# Nanobody variants against the ribosomal protein YlxQ

A tyrosine on a β-strand marks the site addressed here on YlxQ, a putative ribosomal protein from Erysipelotrichales. An aspartate and isoleucines flank it, with helices nearby. The binder is a 114-residue nanobody, numbered sequentially rather than by an antibody scheme.

Target sequence: MSNFLNTLGLASRARKIVTGETLINKIRSNEVHFVIIATDASDNTKKKLTDKCTSYNVDYIITSNIDELSKAVGKNNRVALGIQDAGFAKNLKEKIGG

Starting nanobody: QVQLVETGGGLVQPGGSLRLSCTASGFTVKDDPMTWYRQAPGKQRELVAVIFSSSGFTNYTDSVRGRFTISRDNTKNMVYLQMNSLKPEDTAVYYCNVHPGTSWGQGTQVTVSS

The two are predicted to dock like this:
Amino acid sequence: MSNFLNTLGLASRARKIVTGETLINKIRSNEVHFVIIATDASDNTKKKLTDKCTSYNVDYIITSNIDELSKAVGKNNRVALGIQDAGFAKNLKEKIGG
Amino acid sequence: QVQLVETGGGLVQPGGSLRLSCTASGFTVKDDPMTWYRQAPGKQRELVAVIFSSSGFTNYTDSVRGRFTISRDNTKNMVYLQMNSLKPEDTAVYYCNVHPGTSWGQGTQVTVSS
């Protein structure tokens, strides 16, 4: 998990993370390559994001928690993160198991 | 309601192979990432393998990479874990799931004994 979270931090510093109210719009405009949803996000938030990801052929995973994801990107109360770069998206997927 | 039923476990010798199956109901496996987890006695449940819904990209925890293969059959709404070159440290109850926040199935026991 720490390599995964460190890579999120790198992506955030490179300005390749979208979060908050614009995330769904960026998914719809094909600017997001991977979505990470916190395990403790509400059921409504999970459903909305997973439905949108599926509709626009964007990979996602529900993992970690709000506190860890928020800290990794230097923000507060971030229930989900969108990765705007294909390279970072691939790196993050490769670090899920380890 | 989502239900997941794991089958295919058993007792095997080191170096052996098993194929686990996950039958899903209440959702479509092609629309969600599917993950195999395992839990050995006295340990926390750990991720073993994941297959992503849109890309079909797969990943594995380091201890099983090259030995285990995750796959899915969208027509049967099933997910599989092919386990080759099994080792005693692979002994665990294996579970499939979409994410940790859903209900867990009973799992299927894999025992690798010398």
């Amino acid at each position: 998990m720490s390599n995964f979270l460190n890579t999120l931090g790198l992506a955030s510093r490179a300005r390749k993370i979208v979060t908050g109210e614009t995330l769904i719009n960026k998914i719809r405009s094909n600017e997001v390559h991977f979505v990470i949803i916190a395990t403790d996000a509400s059921d409504n938030t999970k459903k909305k994001l997973t439905d949108k990801c599926t509709s626009y052929n964007v990979d996602y995973i529900i993992t970690s928690n709000i506190d860890e994801l928020s800290k990794a990107v230097g923000k507060n109360n971030r229930v989900a993160l969108g990765i705007q770069d294909a390279g970072f998206a691939k790196n993050l997927k490769e670090k899920i198991g380890g | 309601q989502v239900q997941l039923v794991e089958t295919g476990g058993g007792l095997v010798q080191p170096g052996g192979s098993l194929r686990l199956s996950c039958t899903a109901s209440g959702f479509t496996v092609k629309d969600d990432p599917m993950t195999w987890y395992r839990q050995a006695p006295g340990k926390q449940r750990e991720l073993v393998a994941v297959i992503f819904s849109s890309s079909g990209f797969t990943n594995y925890t380091d201890s099983v990479r090259g030995r285990f293969t995750i796959s899915r059959d969208n027509t049967k709404n099933m997910v599989y874990l092919q386990m080759n070159s099994l080792k005693p440290e692979d002994t665990a109850v294996y579970y499939c799931n979409v994410h940790p926040g859903t209900s867990w199935g009973q799992g299927t026991q894999v025992t690798v004994s010398s």

All structures and binding effects are computed, not measured. Each variant is built on the running best, initially the starting nanobody, and compared with it.

## F52K/N59D

In CDR2, binder F52 packs against target F34, D59, Y60, I61 and K93, while binder N59 hydrogen-bonds to the backbone of target K93 and E94. F52K/N59D is predicted to destabilize the complex severely and is dropped. No reliable pose emerges. Placing charges against a partly hydrophobic patch and a stretch of backbone may be costly, but their effects cannot be separated.

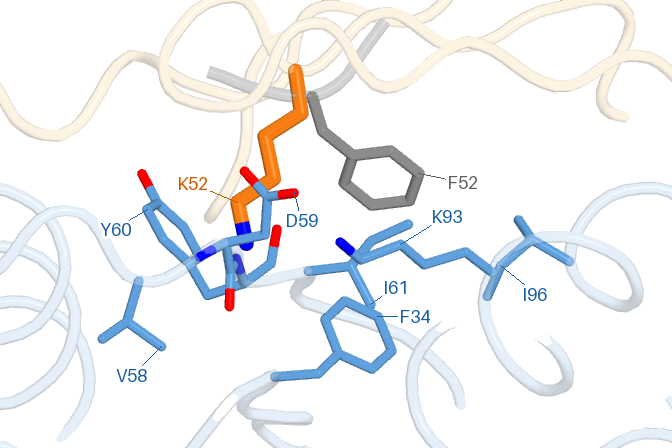
F52K is overlaid on the earlier pose near target F34, I61 and K93, with the old side chain gray, the new one orange and target residues blue. Each close-up shows one of several predicted models, with close polar atoms joined by dashes; the discussion ignores those that don't recur across predictions.

## S54I/F57W

Binder S54 lies against target N57 and D59, bonding to D59 through its own backbone; binder F57 rests on target K93 and E94. The variant shows essentially no change in predicted affinity and is not kept. I54 retains the backbone bond and adds target V58, while W57 trades target E94 for K90. Binder L47 loses target I96, so gains and losses may cancel.

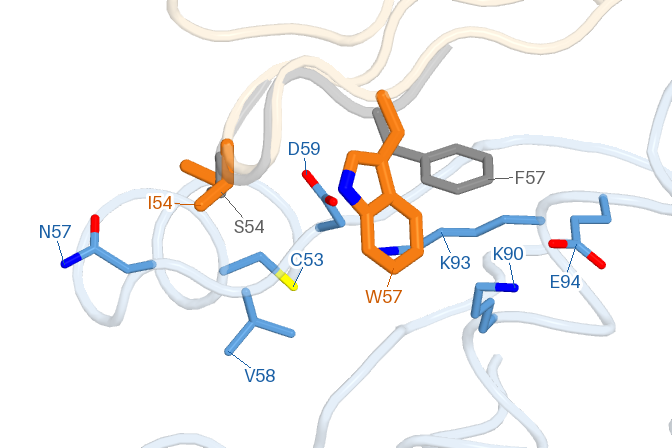
S54I/F57W is shown with target N57, V58, D59, K90, K93 and E94.

## D32Y/H99P

Binder D32, in CDR1, hydrogen-bonds to target Y60, and H99, in CDR3, packs on target I62. With D32Y/H99P present, the binder's hold is expected to stay about the same, and the running best stands. Y32 only grazes target Y60, while P99 still covers I62. The aspartate's bond appears dispensable in this setting.

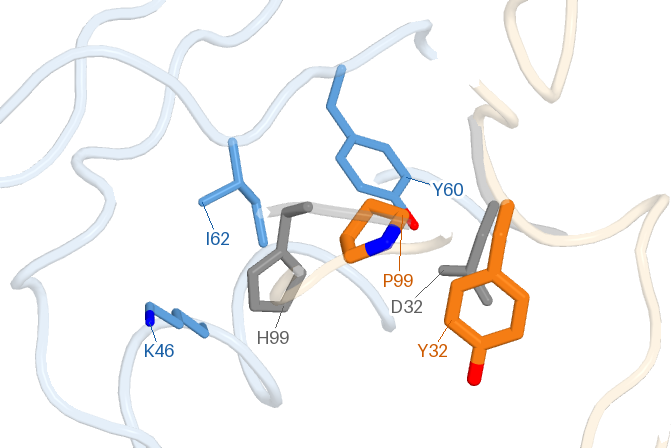
D32Y/H99P is shown with target K46, Y60 and I62.

## S53N

Binder S53, in CDR2, makes only marginal contact with target D59 and Y60. S53N is a predicted improvement and becomes the running best. N53 hydrogen-bonds to the backbone of target V58 and Y60 and packs on D59 and Y60. Binder S54 also gains a bond to the target N57 backbone, and binder H99 reaches target Y60. The longer amide, both donor and acceptor, probably satisfies strand backbone groups that serine cannot reach.

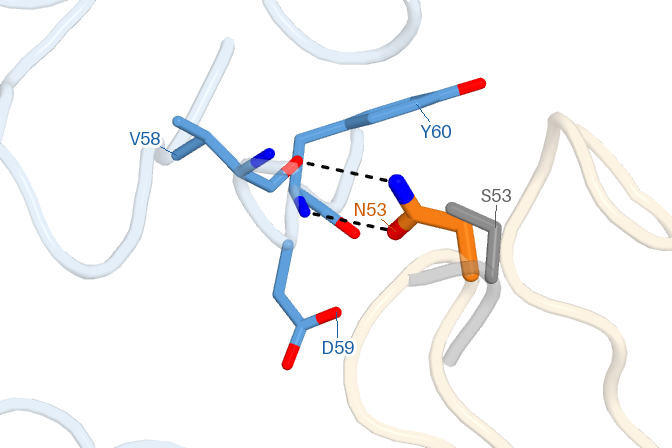
S53N is shown with target V58, D59 and Y60.

## N53G

N53G removes the amide that bonds to the backbone of target V58 and Y60. The modelled interaction loses strength, so N53 stays. G53 merely brushes target D59. The contacts that binder S54 and H99 had just gained disappear, as does a backbone bond from binder D31 to target T54, suggesting that asparagine also steadies its neighbors.

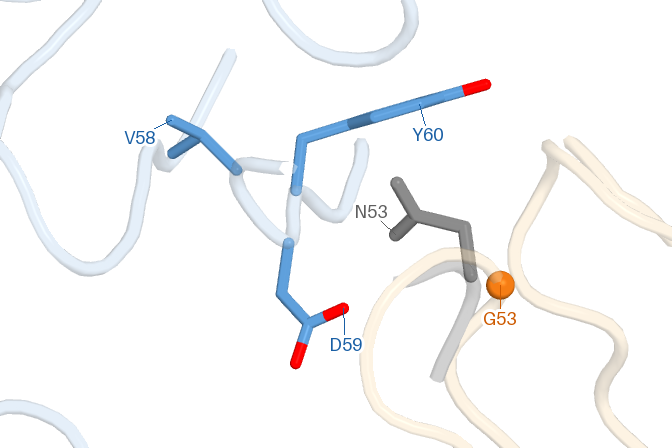
N53G is shown with target V58, D59 and Y60.

## S55M/F57M

Binder S55 hydrogen-bonds to target D59 through both backbone and side chain, and binder F57 now packs on target K90, K93 and E94. S55M/F57M is predicted to be a much worse binder and is discarded. It has no dependable pose. Methionine offers neither a hydroxyl for the carboxylate nor a flat ring for the helix surface, and either loss could be responsible.

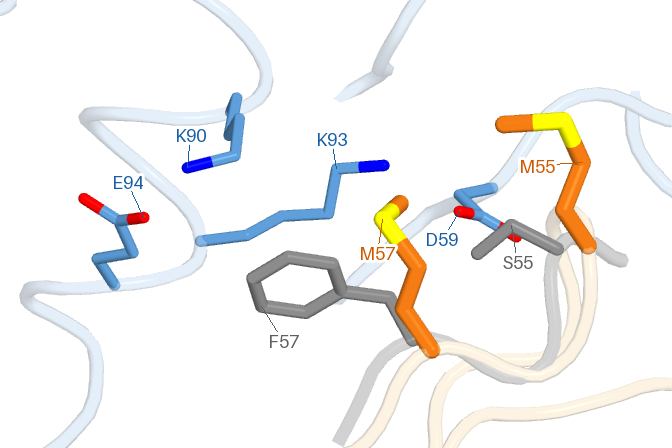
S55M/F57M is overlaid on the earlier pose beside target D59, K90, K93 and E94.

## F52Q/N53D

Binder F52 contacts target F34, D59, I61 and K93, and binder N53 bonds to the strand backbone. In the prediction, F52Q/N53D greatly destabilizes the complex, and neither mutation is retained. The binder's placement is uncertain. Glutamine gives up the aromatic surface, while aspartate lacks the amide donor and may be repelled by target D59; either could explain the result.

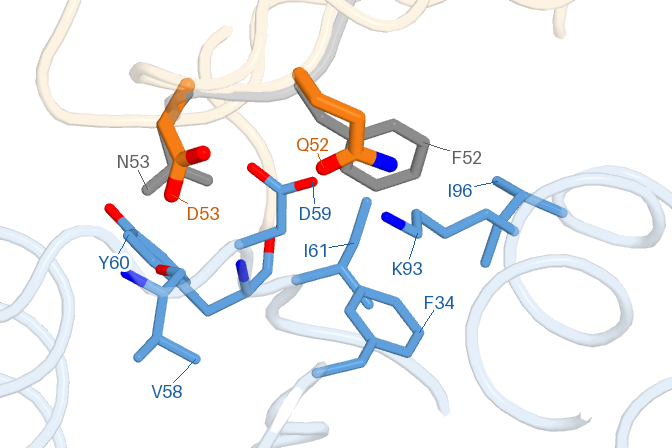
F52Q/N53D is overlaid on the earlier pose beside target F34, V58, D59, Y60 and I61.

## D32H/S54A

Binder D32 hydrogen-bonds to target Y60, while binder S54 bonds to the target N57 backbone and, through its own backbone, to target D59. This variant brings a large gain in computed affinity and becomes the running best. H32 keeps the bond to target Y60. A54 gives up the bond to target N57 but packs on N57, V58 and D59, with its backbone bond intact. Shedding a charge and a hydroxyl may make the interface cheaper to bury, although neither mutation can be credited alone.

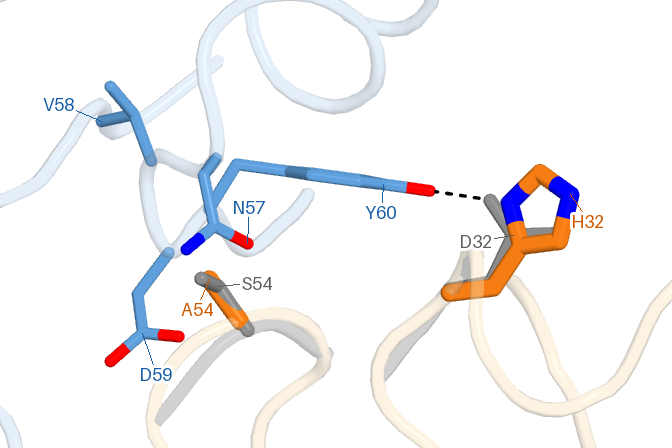
D32H/S54A is shown with target N57, V58, D59 and Y60.

## K30E/P33Y

In CDR1, binder K30 has no persistent target contact, and P33 packs on target Y60 and I61. With K30E/P33Y, the binder's hold is expected to tighten, and both mutations are carried forward. Y33 preserves the packing and adds a hydrogen bond to the target I62 backbone, while binder L47 regains target I96. E30 makes no lasting contact. The contacts point to tyrosine, but a longer-range charge effect cannot be excluded.

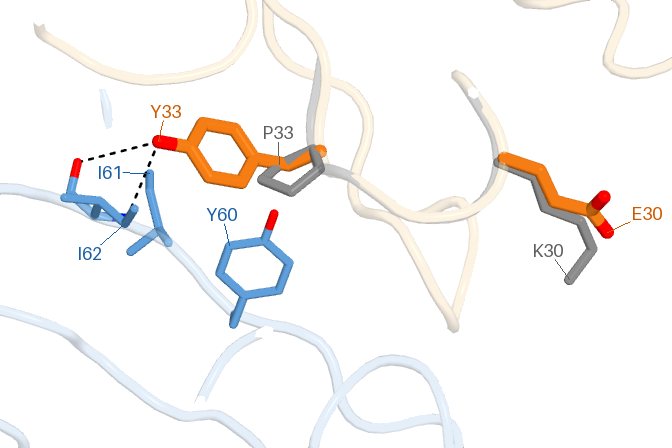
K30E/P33Y is shown with target Y60, I61 and I62.

## S55R

S55R replaces the binder serine whose backbone and hydroxyl engage target D59. The prediction is a steep decline from the running best, and serine remains. R55 bonds to the target N57 backbone instead of forming a salt bridge with D59. Binder N53 picks up a backbone bond to target D59, apparently without compensating. As with methionine, a long side chain seems unable to reproduce serine's close fit.

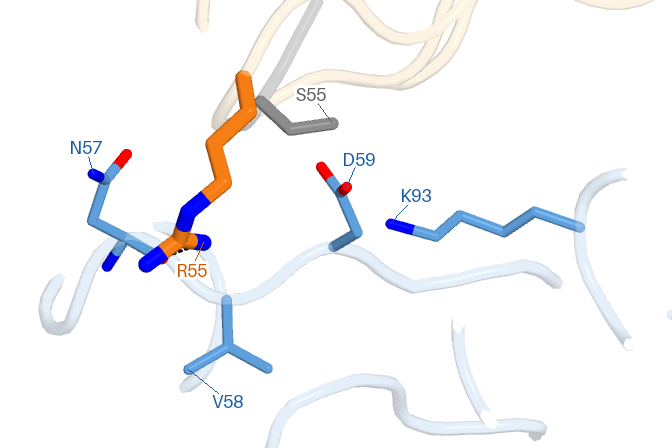
S55R is shown with target N57, V58, D59 and K93.

## F52R

F52R alters only the binder ring that lies against target F34, D59, I61 and K93. The modelled interaction is far weaker than that of the running best, and F52 is retained. No credible pose is found. This isolates position 52 and, in line with the lysine and glutamine variants, suggests that the patch needs a hydrophobic partner.

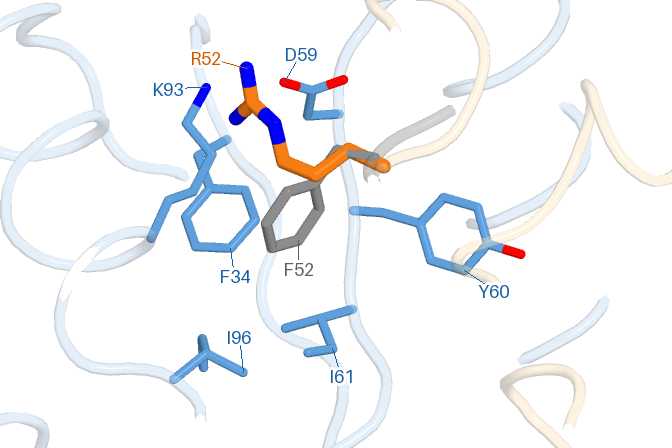
F52R is overlaid on the earlier pose among target F34, D59, I61, K93 and I96.

## A54P

Binder A54 packs on target N57, V58 and D59 and makes a backbone hydrogen bond to D59. A54P is expected to bind much less well and is set aside. P54 keeps the packing but loses the bond, and binder N53 loses its bonds to target V58 and Y60. Proline's missing backbone NH and constrained geometry are the likely causes, since serine, isoleucine and alanine all preserve the D59 bond.

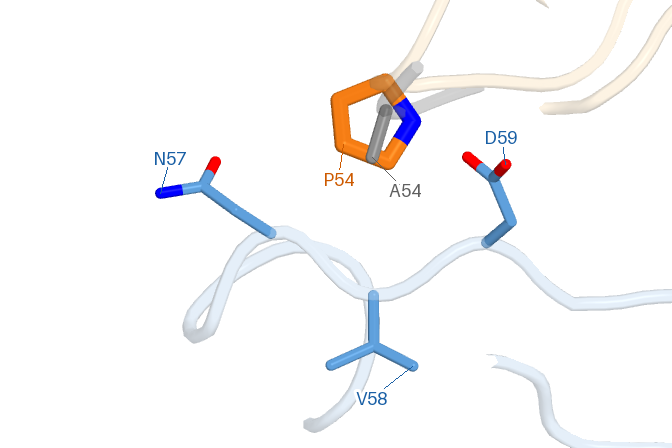
A54P is shown with target N57, V58 and D59.

## Y33P/N53S

Y33P/N53S restores the starting residues where binder Y33 bonds to the target I62 backbone and binder N53 to that of V58 and Y60. The computed complex is strongly destabilized, so the reversions are not adopted. P33 still packs on target Y60 and I61, but S53 scarcely reaches the strand. Binder H99 loses a bond to target Y60, while binder D31 gains one. The missing bonds to the target backbone probably account for the decline.

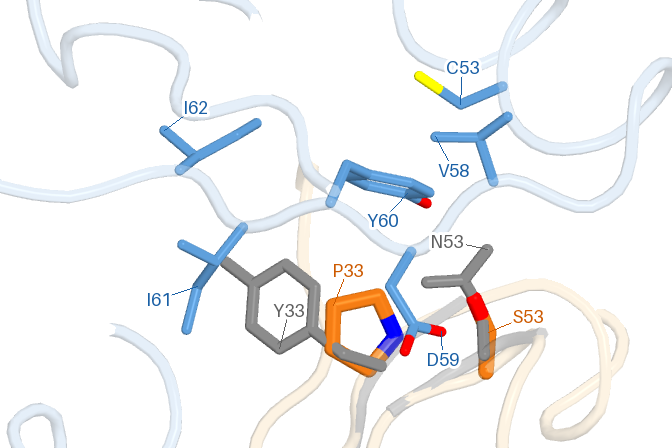
Y33P/N53S is shown with target V58, D59, Y60, I61 and I62.

## H32G/Y33H

Binder H32 hydrogen-bonds to target Y60, and binder Y33 spans target Y60, I61 and I62. The variant shows a large loss in predicted affinity and is not kept. G32 hardly meets target Y60, and H33 packs on I61 but bonds to the backbone of Y60 instead of I62. Binder D31 gains a bond to target Y60 and stops packing on T54, while binder N53 loses its strand bonds. The disturbance thus appears to spread from CDR1 into CDR2.

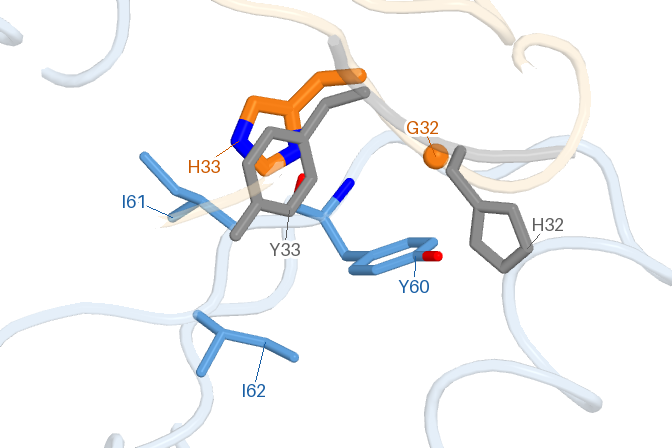
H32G/Y33H is shown with target Y60, I61 and I62.

## A54S/H99Y

Binder A54 sits against target N57, V58 and D59, while binder H99 bonds to target Y60 and packs on Y60 and I62. With A54S/H99Y present, the hold is predicted to loosen, and the running best is unchanged. S54 recovers its bond to the target N57 backbone but leaves V58. Y99 makes no stable contact, and binder P100 loses target T39. CDR3 disengagement is a plausible cause, though serine may contribute.

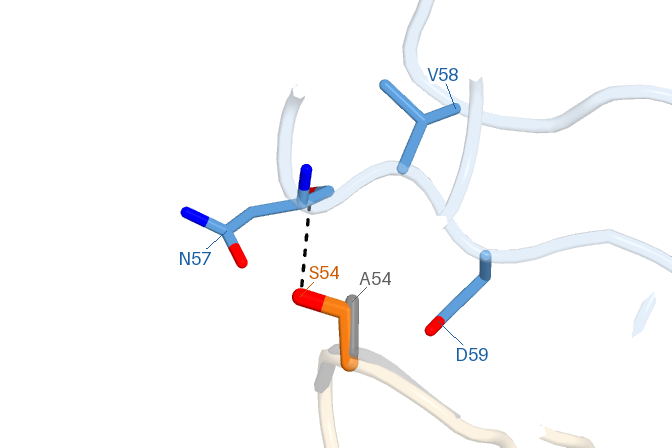
A54S is shown with target N57, V58 and D59.

## Y33F

Y33F removes just the hydroxyl from the binder residue that packs on target Y60 and I61 and bonds to the I62 backbone. The computed result is a sharp decline from the running best, so tyrosine stays. F33 touches only target I61. Binder F52 loses target I61, and binder F57 loses target K90. The hydroxyl probably anchors the ring and helps seat the surrounding interface.

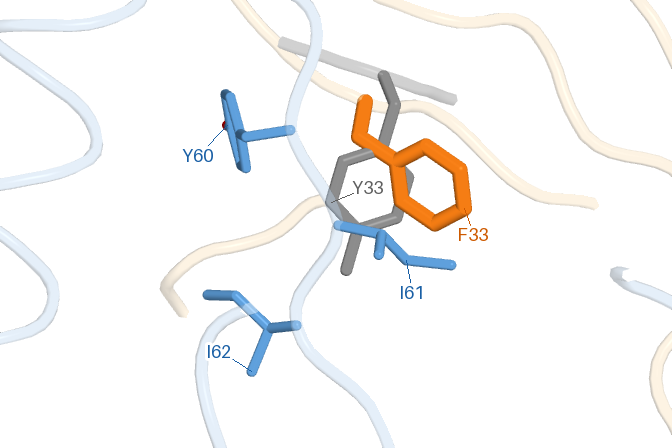
Y33F is shown with target Y60, I61 and I62.

## N59R/P100I

Binder N59 bonds to the backbone of target K93, E94 and I96, and binder P100 packs on target T39 and I62. The modelled interaction keeps roughly the strength of the running best, which is not replaced. R59 retains the bonds to target E94 and I96 and packs along E94, K95 and I96, whereas I100 has no consistent contact. Both positions may be tolerant, or their effects may offset each other.

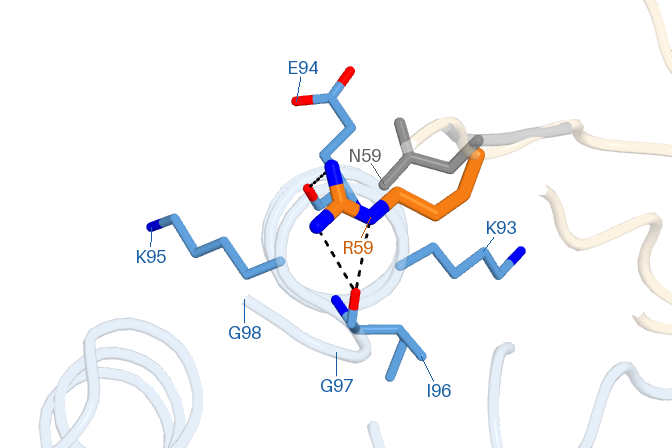
N59R is shown with target K93, E94, K95 and I96.

## Y33W/V50L

Binder Y33 links target Y60 and I61 with the I62 backbone, while binder V50, in CDR2, only skims target I96. Y33W/V50L is predicted to be a far poorer binder and is not carried forward. W33 keeps the packing without the I62 bond. L50 reaches target I96, but binder L47 loses it, and binder F57 and H99 stop packing on target K90 and Y60, respectively. The missing hydroxyl, added bulk or both may be responsible.

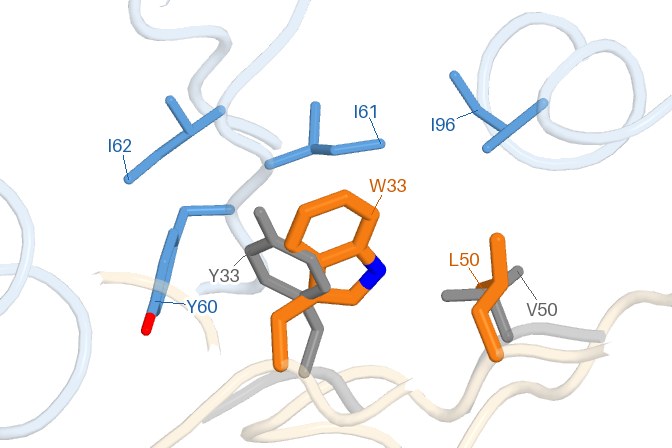
Y33W/V50L is shown with target Y60, I61, I62 and I96.

## The resulting design

The overall best design carries K30E/D32H/P33Y/S53N/S54A. It is predicted to bind far better than the starting nanobody, with a confidently modelled interface.

Final nanobody: QVQLVETGGGLVQPGGSLRLSCTASGFTVEDHYMTWYRQAPGKQRELVAVIFNASGFTNYTDSVRGRFTISRDNTKNMVYLQMNSLKPEDTAVYYCNVHPGTSWGQGTQVTVSS

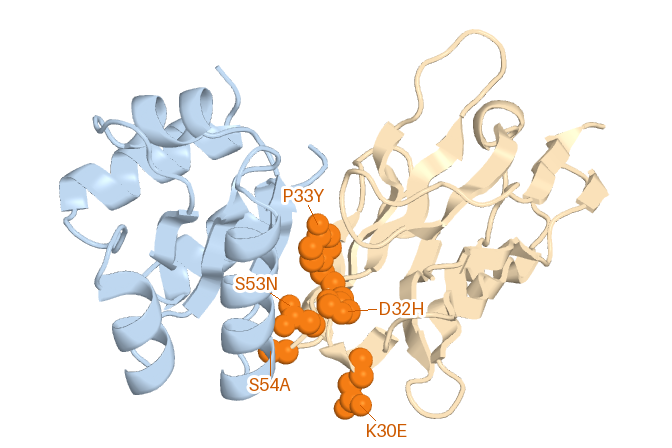
The final complex shows the target in pale blue, the binder in pale orange and side chains that differ from the start as orange spheres.

## What this target wants from a binder

The predictions favor hydrogen bonds to the target backbone from V58 to I62, supported by hydrophobic packing. Binder position 33 calls for tyrosine, whose hydroxyl reaches target I62, and position 53 for asparagine, whose amide engages target V58 and Y60. Phenylalanine at binder 52 covers the patch around target F34 and I61. Target D59 is best met by a residue with a free backbone NH at binder 54, alanine in the best design, followed by serine at 55.

Histidines at binder 32 and 99 contact target Y60 in the best design, though neither is tested alone. Along the target helix from K90 to K95, the models accept phenylalanine or tryptophan at binder 57 and a hydrogen-bond donor, asparagine or arginine, at binder 59.

The predictions disfavor charged or polar replacements at binder 52, glycine or serine at 53, proline at 54, long side chains at 55, and rings at 33 that lack tyrosine's hydroxyl.